Engineer: The target is an Hpt domain-containing protein from Lachnospiraceae: MTEEMKRELEQAGIRTEQALERFMGNEMLLERFLKKFLDDPNYGKLMKAMEEGDPKRAFEAAHTLKGVAGNLSMEPLMDAAGRITEALRKDRWEEAEALKPRIRAVYEETAGALKRIF

The starting binder is a nanobody: EVQLVESGGGLVQPGGSLRLSCAASGRIKNLILEGWFRQAPGKGRELVASISTEDGTTYYPDSVEGRFTISRDNAKRMVYLQMNSLRAEDTAVYYCAAGLLLGELLLDDYWGQGTQVTVSS

A model of the two together, with the target as the first chain:
């Protein structure tokens, strides 16, 4: 990865140095995972489960999305998914629904940045 | 679920060599990264070598490149760190680490308990 790519990732809230430590310095592997994130189904699954009113599937998708975002050091997305995860863990459906605009905005910003960079 | 046990640490003179071993056991099917980290007193933990299980790609920071070599023996479930031309600043506890792929994008990490390497006259 170039220094400019790293700067653009950081501007999108992706902590590249932290992520690289988790990937043991393997920049090519980190880049592969970042590209593959664009095909990760969990955001779509979350949005669909919330549209269908299915709290169990929504929790599973949000929890997995939080884990994926955390592994890639996508801090805004990890936080947004985490808040929905906790709301659903506590059976607070309306609180989770109120968080939907936030996670949509953060996901679109994160995915948009990855599409521009890769 | 994954257990990592380091061995081979000890006392060695400057300029000497040491070979560290890491035995892996448990559920290692999805292991995709293996590496060595070290932590000197009063310092943070730093990566000193890694290897991808998929394509064998290695990484070394500048501080050890050319002196340290990571290798794997899949049949024995072993990872090795050959350390040559040792210096006093290499004195640290050395940890074996593994990254396991859970699903498509989840990476979980496992750590050994560490083995002491002391480089001293």
């Amino acid at each position: 990865m170039t220094e400019e790519m790293k700067r653009e990732l950081e501007q999108a809230g992706i902590r590249t140095e932290q992520a690289l430590e988790r990937f043991m310095g393997n920049e090519m592997l980190l880049e592969r995972f970042l590209k593959k994130f664009l095909d990760d189904p969990n955001y779509g699954k979350l949005m669909k489960a919330m549209e269908e009113g299915d709290p169990k599937r929504a929790f599973e998708a949000a929890h997995t999305l939080k884990g994926v975002a955390g592994n890639l050091s996508m801090e805004p997305l990890m936080d947004a998914a985490g808040r929905i995860t906790e709301a659903l863990r506590k059976d607070r459906w309306e609180e989770a629904e109120a968080l939907k605009p936030r996670i949509r905005a953060v996901y679109e910003e994160t995915a948009g940045a990855l599409k521009r960079i890769f | 679920e994954v257990q990592l046990v380091e061995s081979g640490g000890g006392l060695v003179q400057p300029g000497g060599s040491l070979r560290l071993s890491c035995a892996a056991s448990g559920r290692i099917k999805n292991l995709i990264l293996e590496g060595w980290f070290r932590q000197a007193p009063g310092k943070g933990r730093e990566l000193v070598a890694s290897i991808s299980t998929e394509d064998g790609t290695t990484y070394y920071p500048d501080s050890v490149e050319g002196r340290f070599t990571i290798s794997r023996d899949n049949a024995k479930r072993m990872v090795y760190l050959q350390m040559n031309s040792l210096r006093a600043e290499d004195t640290a506890v050395y940890y074996c680490a593994a990254g396991l792929l859970l699903g498509e994008l989840l990476l979980d990490d496992y750590w050994g308990q560490g083995t002491q390497v002391t480089v001293s006259s």

Analyst: Every structure and binding outcome here is computed, not measured.

Engineer: Numbering sequentially along each chain, what happens with the binder replacements S to D at position 52, G to L at position 99 and L to I at position 107?

Analyst: Binder S52 grazes target N26, G99 grazes target M24, and L107 rests on target F23, its backbone hydrogen-bonded to target N71. The variant ranks better and becomes the current lead. I107 keeps that bond and spreads across target R22, F23, F33 and N71, while D52 and L99 make only light contact. Broader packing may outweigh the loosened contact of binder I32 with target F33 and the lost salt bridge from binder E54 to target R32.

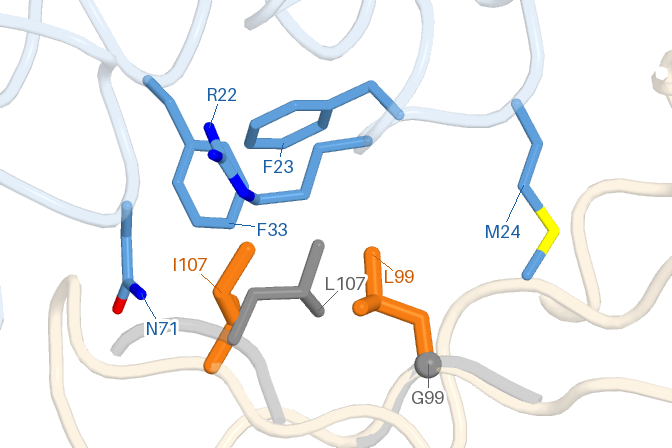
L to I at position 107 and G to L at position 99, with old side chains gray, new ones orange, and target R22, F23, M24, F33 and N71 blue. In every panel, a dashed line is a polar contact in that particular model; the text counts only contacts that most of the models share.

Engineer: What about L to M at position 33, S to K at position 50, D to E at position 52 and Y to W at position 59?

Analyst: Binder L33 covers target F23, M24 and L29, and S50 touches M24 and hydrogen-bonds to its backbone. D52 brushes target N26, and Y59 lies against target G25. This is a far poorer predicted binder. M33 retains only M24, K50 keeps only the bond, E52 stays marginal and W59 loses contact. Thinner packing around target M24 is a plausible cause.

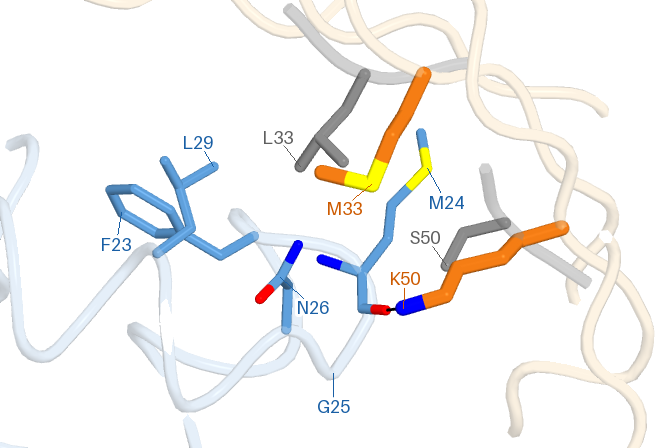
L to M at position 33 and S to K at position 50, beside target F23, M24 and L29.

Engineer: And I to Y at position 32, L to I at position 33, S to Y at position 50 and E to L at position 104?

Analyst: Binder I32 skims target L29 and F33, L33 and S50 hold target M24, and E104 forms a salt bridge with target K36. The variant ranks far worse. No reliable complex emerges, so contacts cannot explain why.

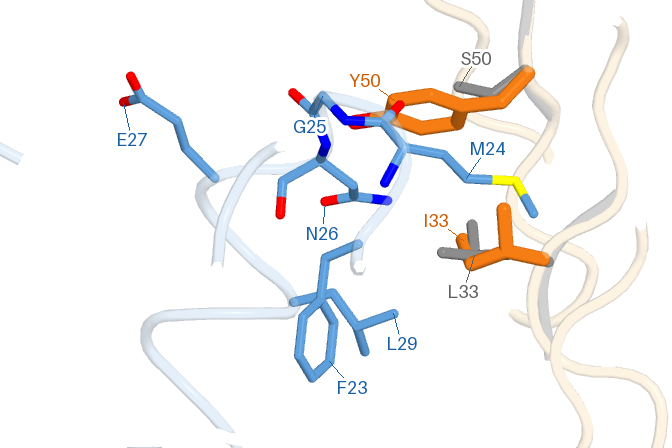
L to I at position 33 and S to Y at position 50, overlaid on the earlier pose near target F23, M24 and L29.

Engineer: How do L to Q at position 33, E to M at position 34 and T to P at position 57 fare?

Analyst: Binder L33 meets target F23, M24 and L29, E34 grazes M24, and T57 has no steady partner. The combination is predicted to diminish binding. Q33 keeps M24 but trades F23 and L29 for a hydrogen bond to target N26, M34 remains peripheral, and P57 meets target N26 and M28. With contacts both gained and lost, the cause is unclear.

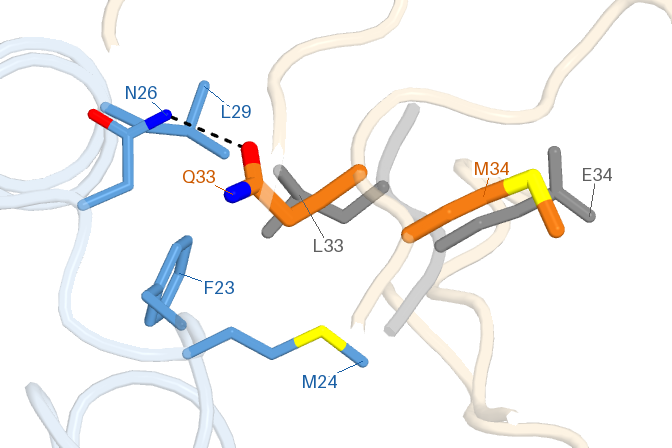
L to Q at position 33 and E to M at position 34, near target M24 and N26.

Engineer: What of Y to F at position 59, L to I at position 99, L to Q at position 105 and L to D at position 106?

Analyst: Binder Y59 touches target G25, and L99 brushes target R22 and M24. L105 nestles among target F33, K36, F37, D40 and V68, with L106 against target G67 and V68. The result ranks far worse. F59 keeps G25 and I99 meets M24, but Q105 holds only K36, and D106 swaps its packing for a hydrogen bond to target N71. Polar side chains probably cover this largely hydrophobic surface poorly.

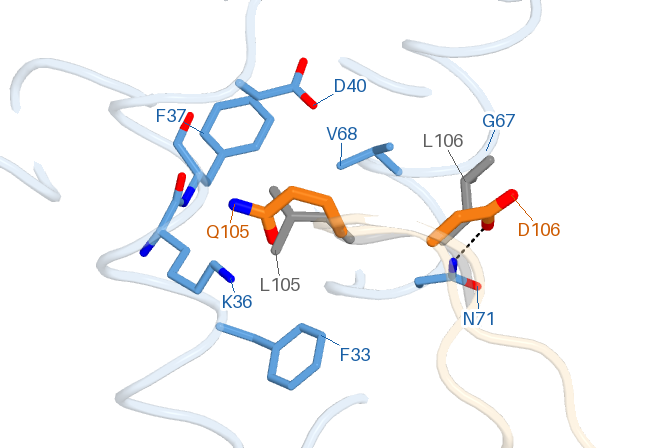
L to Q at position 105 and L to D at position 106, with target K36, F37, V68 and N71.

Engineer: Consider I to L at position 32, L to P at position 33 and L to I at position 106.

Analyst: Binder I32 skims target L29 and F33, L33 covers the patch around target M24, and L106 meets target G67 and V68. Predicted binding is greatly diminished, and the binder's placement is uncertain. Proline might distort the CDR1 loop, though its effect isn't isolated.

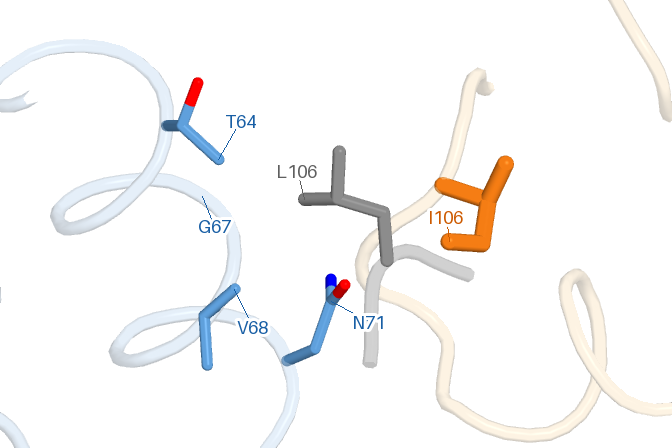
L to I at position 106, overlaid on the earlier pose beside target G67 and V68.

Engineer: What comes of E to F at position 34, Y to S at position 59 and I to Y at position 107?

Analyst: Binder E34 grazes target M24, Y59 rests on target G25, and I107 spans target R22, F23, F33 and N71. This variant ranks far worse. F34 adds little, S59 hydrogen-bonds to the G25 backbone, and Y107 bonds to the N71 backbone but loses R22 and F33. Tyrosine may fit this site less well than compact isoleucine.

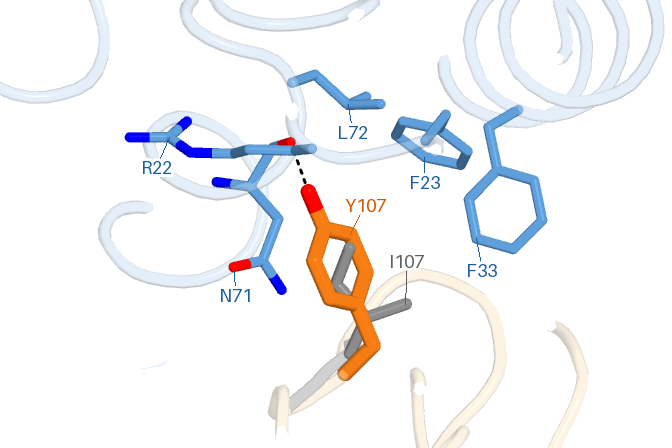
I to Y at position 107, among target R22, F23, F33 and N71.

Engineer: And G to L at position 35, L to F at position 101, L to Y at position 105 and L to K at position 106?

Analyst: Binder G35 just reaches target M24, while the leucines together cover target F33, F37, G67 and V68. It is a far poorer predicted binder, with no dependable docking arrangement. Every replacement adds size, so crowding is possible, but there are no contacts to confirm it.

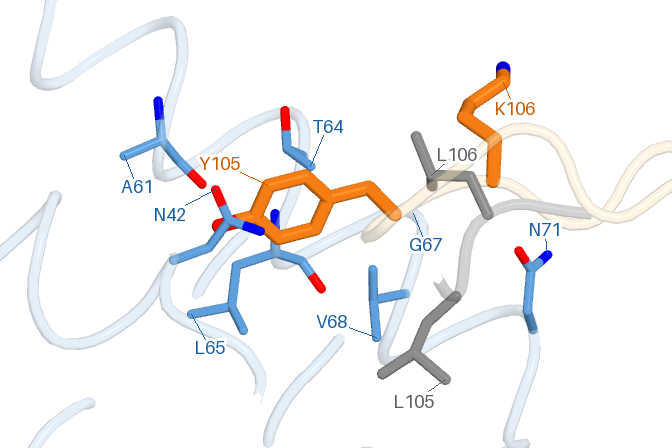
L to Y at position 105 and L to K at position 106, overlaid on the earlier pose near target T64, G67 and V68.

Engineer: How about L to R at position 105, L to Q at position 106 and I to Y at position 107?

Analyst: This stretch of the binder's CDR3 loop covers target F23, F33, F37 and V68. The variant ranks far worse. R105 gains a salt bridge with target D40 but leaves F33 and F37, Q106 hardly engages, and binder E104 loses its bridge to target K36. Y107 keeps isoleucine's packing partners here, so losing the leucines may matter more.

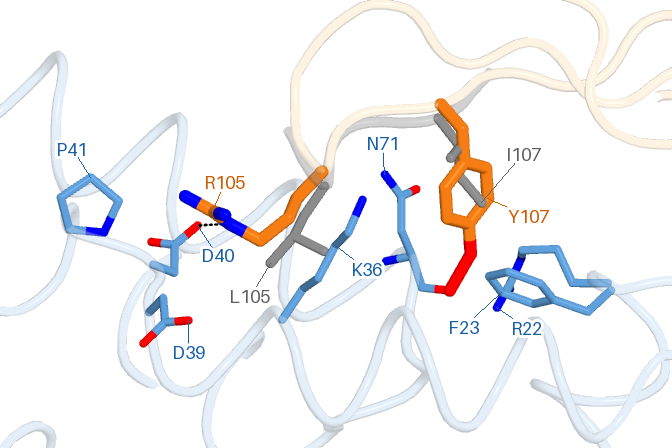
L to R at position 105 and I to Y at position 107, with target F23, K36, D40 and N71.

Engineer: Take I to L at position 32, D to L at position 52, Y to T at position 59 and L to V at position 106.

Analyst: Binder I32 skims target L29 and F33, D52 brushes target N26, Y59 touches target G25, and L106 covers target G67 and V68. The ranking is about the same, so the current lead stays. L32 settles onto L29 and F33, L52 meets L29, and T59 keeps G25, while the shorter V106 loosens. Gains and losses may cancel.

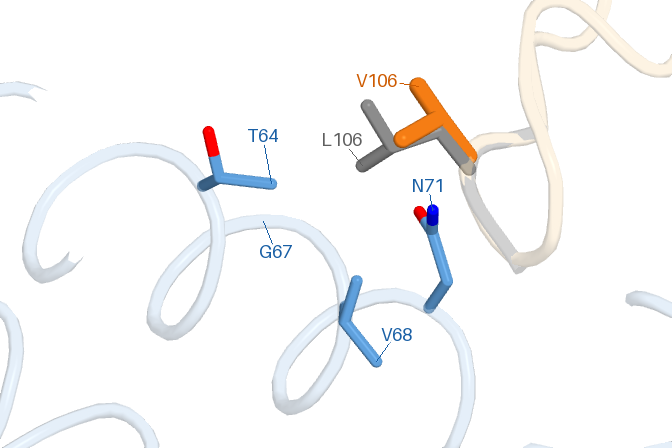
L to V at position 106, beside target G67, V68 and N71.

Engineer: What does L to W at position 33 do alone?

Analyst: Binder L33 sits against target F23, M24 and L29. The replacement is predicted to diminish binding sharply. W33 exchanges F23 for target N26, and binder L47 and S50 both lose hold of M24. The large ring probably disturbs that methionine's seating, which new salt bridges to target R32 fail to offset.

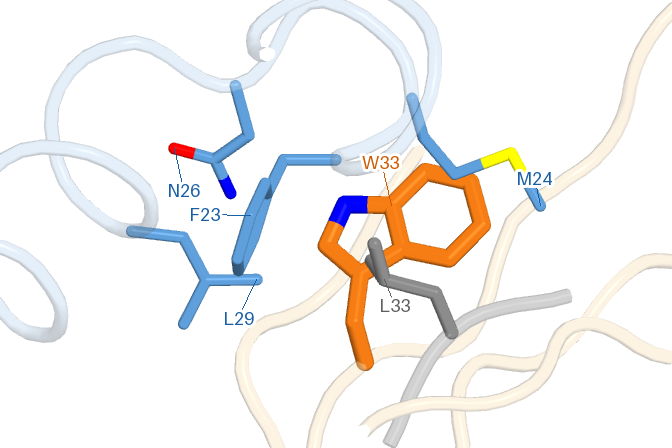
L to W at position 33, with target F23, M24, N26 and L29.

Engineer: What about I to L at position 32, L to Q at position 33, G to R at position 103 and D to T at position 109?

Analyst: Binder I32 skims target L29 and F33, L33 covers target F23, M24 and L29, and G103 and D109 lack steady partners. This is a better predicted binder and becomes the current lead. L32 rests on F33, Q33 and binder D52 hydrogen-bond to target N26, and binder L99 settles onto F23. R103 and T109 touch only lightly. Binder E104 loses its salt bridge and sits near target D40. Since Q33 also appears in a poorer variant, its value may depend on the accompanying replacements.

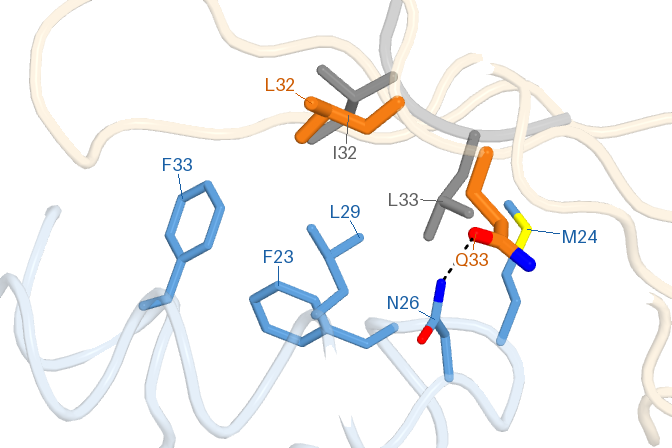
L to Q at position 33 and I to L at position 32, near target M24, N26 and F33.

Engineer: And N to G at position 30, D to N at position 52, E to G at position 54 and I to E at position 107?

Analyst: Binder N30 has no steady contact, D52 bonds to target N26, E54 grazes target R32, and I107 spans target R22, F23, F33 and N71. The variant ranks worse. Neither glycine engages, N52 drops the hydrogen bond, and E107 loses R22 and F23. A charge probably suits that aromatic neighborhood poorly.

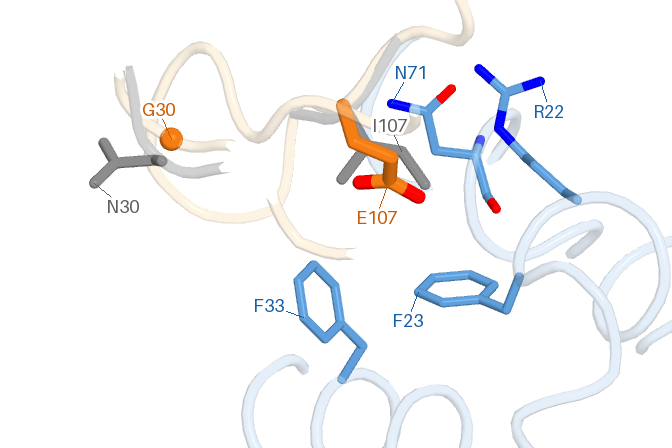
I to E at position 107 and N to G at position 30, with target F23, F33 and N71.

Engineer: How do Y to R at position 59, L to M at position 99, E to R at position 104 and L to G at position 106 fare?

Analyst: Binder Y59 touches target G25 and bonds to target N26, L99 meets target F23, E104 neighbors target D40, and L106 covers target G67 and V68. Together they are predicted to diminish binding. R59 and M99 extend their contacts and R104 reaches target P41, but G106 gives up its packing and binder I107 loses its backbone bond to target N71. Those losses likely outweigh the additions.

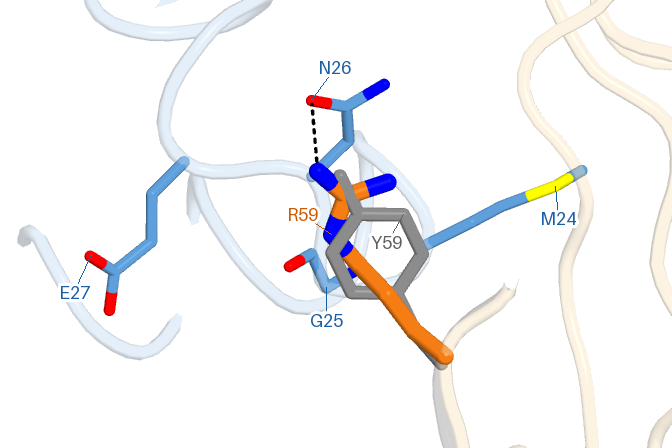
Y to R at position 59, beside target G25 and N26.

Engineer: And Y to H at position 59 alone?

Analyst: Binder Y59 lies along target G25 and N26, hydrogen-bonding to the latter. Predicted binding is essentially unchanged, and the current lead stays. H59 keeps only G25, while binder R103 gains a bond to target T64. Tyrosine's bond seems dispensable, or is compensated.

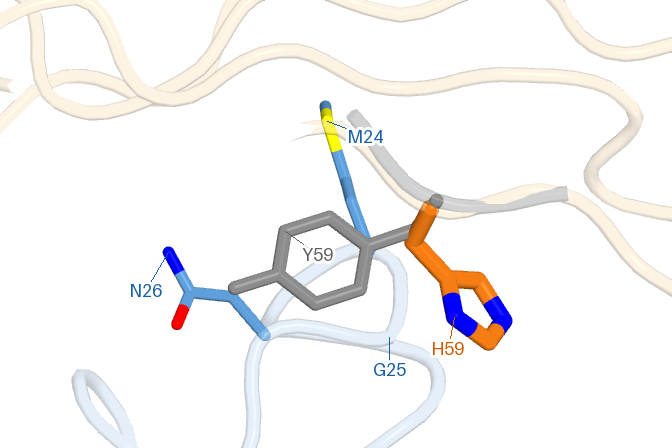
Y to H at position 59, near target M24, G25 and N26.

Engineer: What of E to D at position 34, A to S at position 97, L to T at position 99 and R to I at position 103?

Analyst: Binder E34 and A97 graze target M24, L99 rests on target F23, and R103 brushes target T64. This variant ranks far worse. D34 and S97 remain marginal, T99 leaves F23, and I103 disengages. Binder Q33 shifts from target N26 toward F23, suggesting that L99 helps organize this patch, though no replacement is isolated.

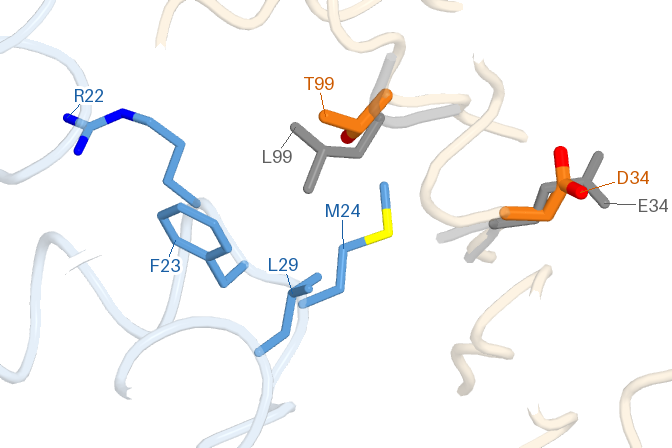
L to T at position 99 and E to D at position 34, with target R22, F23 and M24.

Engineer: What happens with K to D at position 29?

Analyst: Binder K29 makes no lasting target contact. The variant ranks about level and isn't carried forward. D29 finds no partner either, which probably explains why reversing the charge matters little.

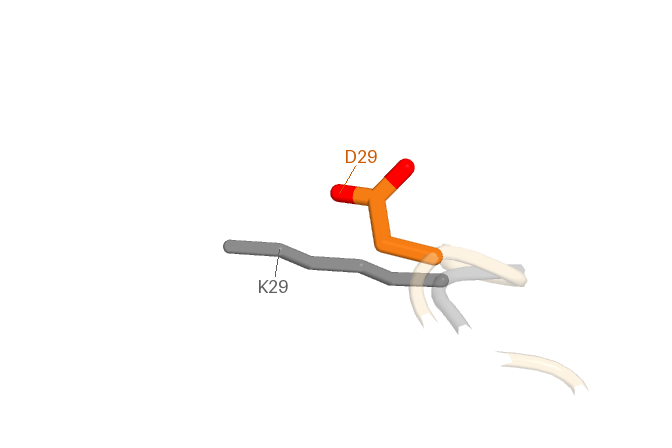
K to D at position 29, with no target residue close enough to draw.

Engineer: And E to G at position 104?

Analyst: Binder E104 sits near target D40, both negatively charged. The replacement is predicted to boost binding, and this variant becomes the current lead. G104 has no steady contact, while binder R103 hydrogen-bonds to target T64. Relief of charge repulsion is the likely reason, since that bond also appears in variants that rank no better.

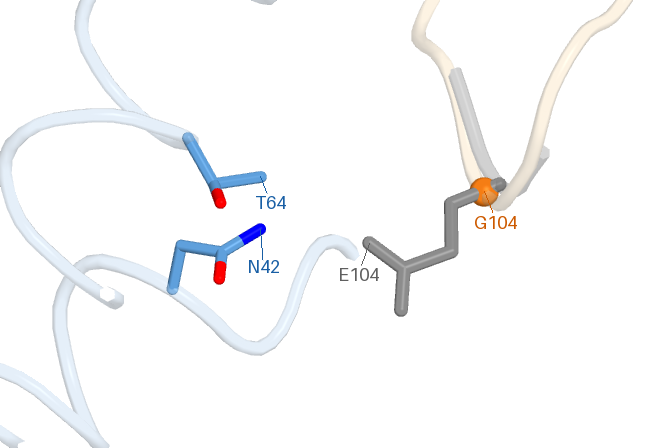
E to G at position 104, with target N42 and T64.

Engineer: How about L to G at position 32, R to Y at position 103 and I to T at position 107?

Analyst: Binder L32 rests on target F33, R103 bonds to target T64, and I107 spans target R22, F23, F33 and N71. The result is a far poorer predicted binder. G32 and Y103 lose contact, and T107 has only a hydrogen bond to N71. Stripping hydrophobic cover from the target's phenylalanines probably contributes.

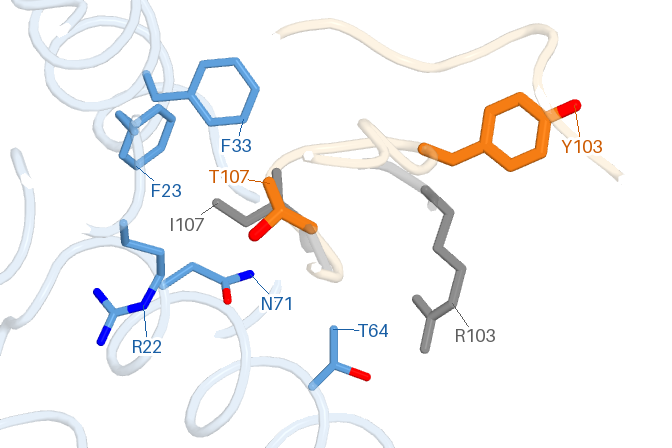
I to T at position 107 and R to Y at position 103, with target F23, F33, T64 and N71.

Engineer: Which design is best overall?

Analyst: The current lead ranks far better than the start. It carries L32, Q33, D52, L99, R103, G104, I107 and T109: EVQLVESGGGLVQPGGSLRLSCAASGRIKNLLQEGWFRQAPGKGRELVASIDTEDGTTYYPDSVEGRFTISRDNAKRMVYLQMNSLRAEDTAVYYCAALLLLRGLLIDTYWGQGTQVTVSS

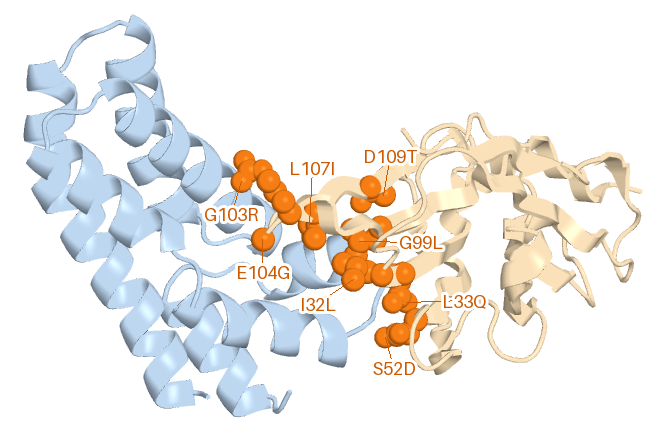
The final complex, with the target pale blue, the binder pale orange and side chains that differ from the start as orange spheres.

Engineer: What does this target want from a binder?

Analyst: The predictions favor medium-sized aliphatic side chains over the target's helical surface around F23, F33, F37 and V68. Binder L105, L106 and I107 carry much of that packing, supported by L32, L99 and L101, with the I107 backbone bonded to target N71.

At the target's M24 to N26 loop, they favor a snug seat with polar edges. Binder Q33, F37, L47 and S50 surround M24, and the small S50 bonds to its backbone. Binder Q33, D52 and Y59 hydrogen-bond to N26, although position 59 tolerates histidine. Farther out, binder E54 pairs with target R32, and binder R103 with target T64.

The predictions argue directly against tryptophan at binder position 33, and against glutamate at 104 when it lies near target D40. Less directly, because those replacements come in groups, they disfavor polar, charged, very small or aromatic side chains at binder positions 105 to 107. In these variants, a new hydrogen bond or salt bridge does not appear to repay the hydrophobic packing lost there.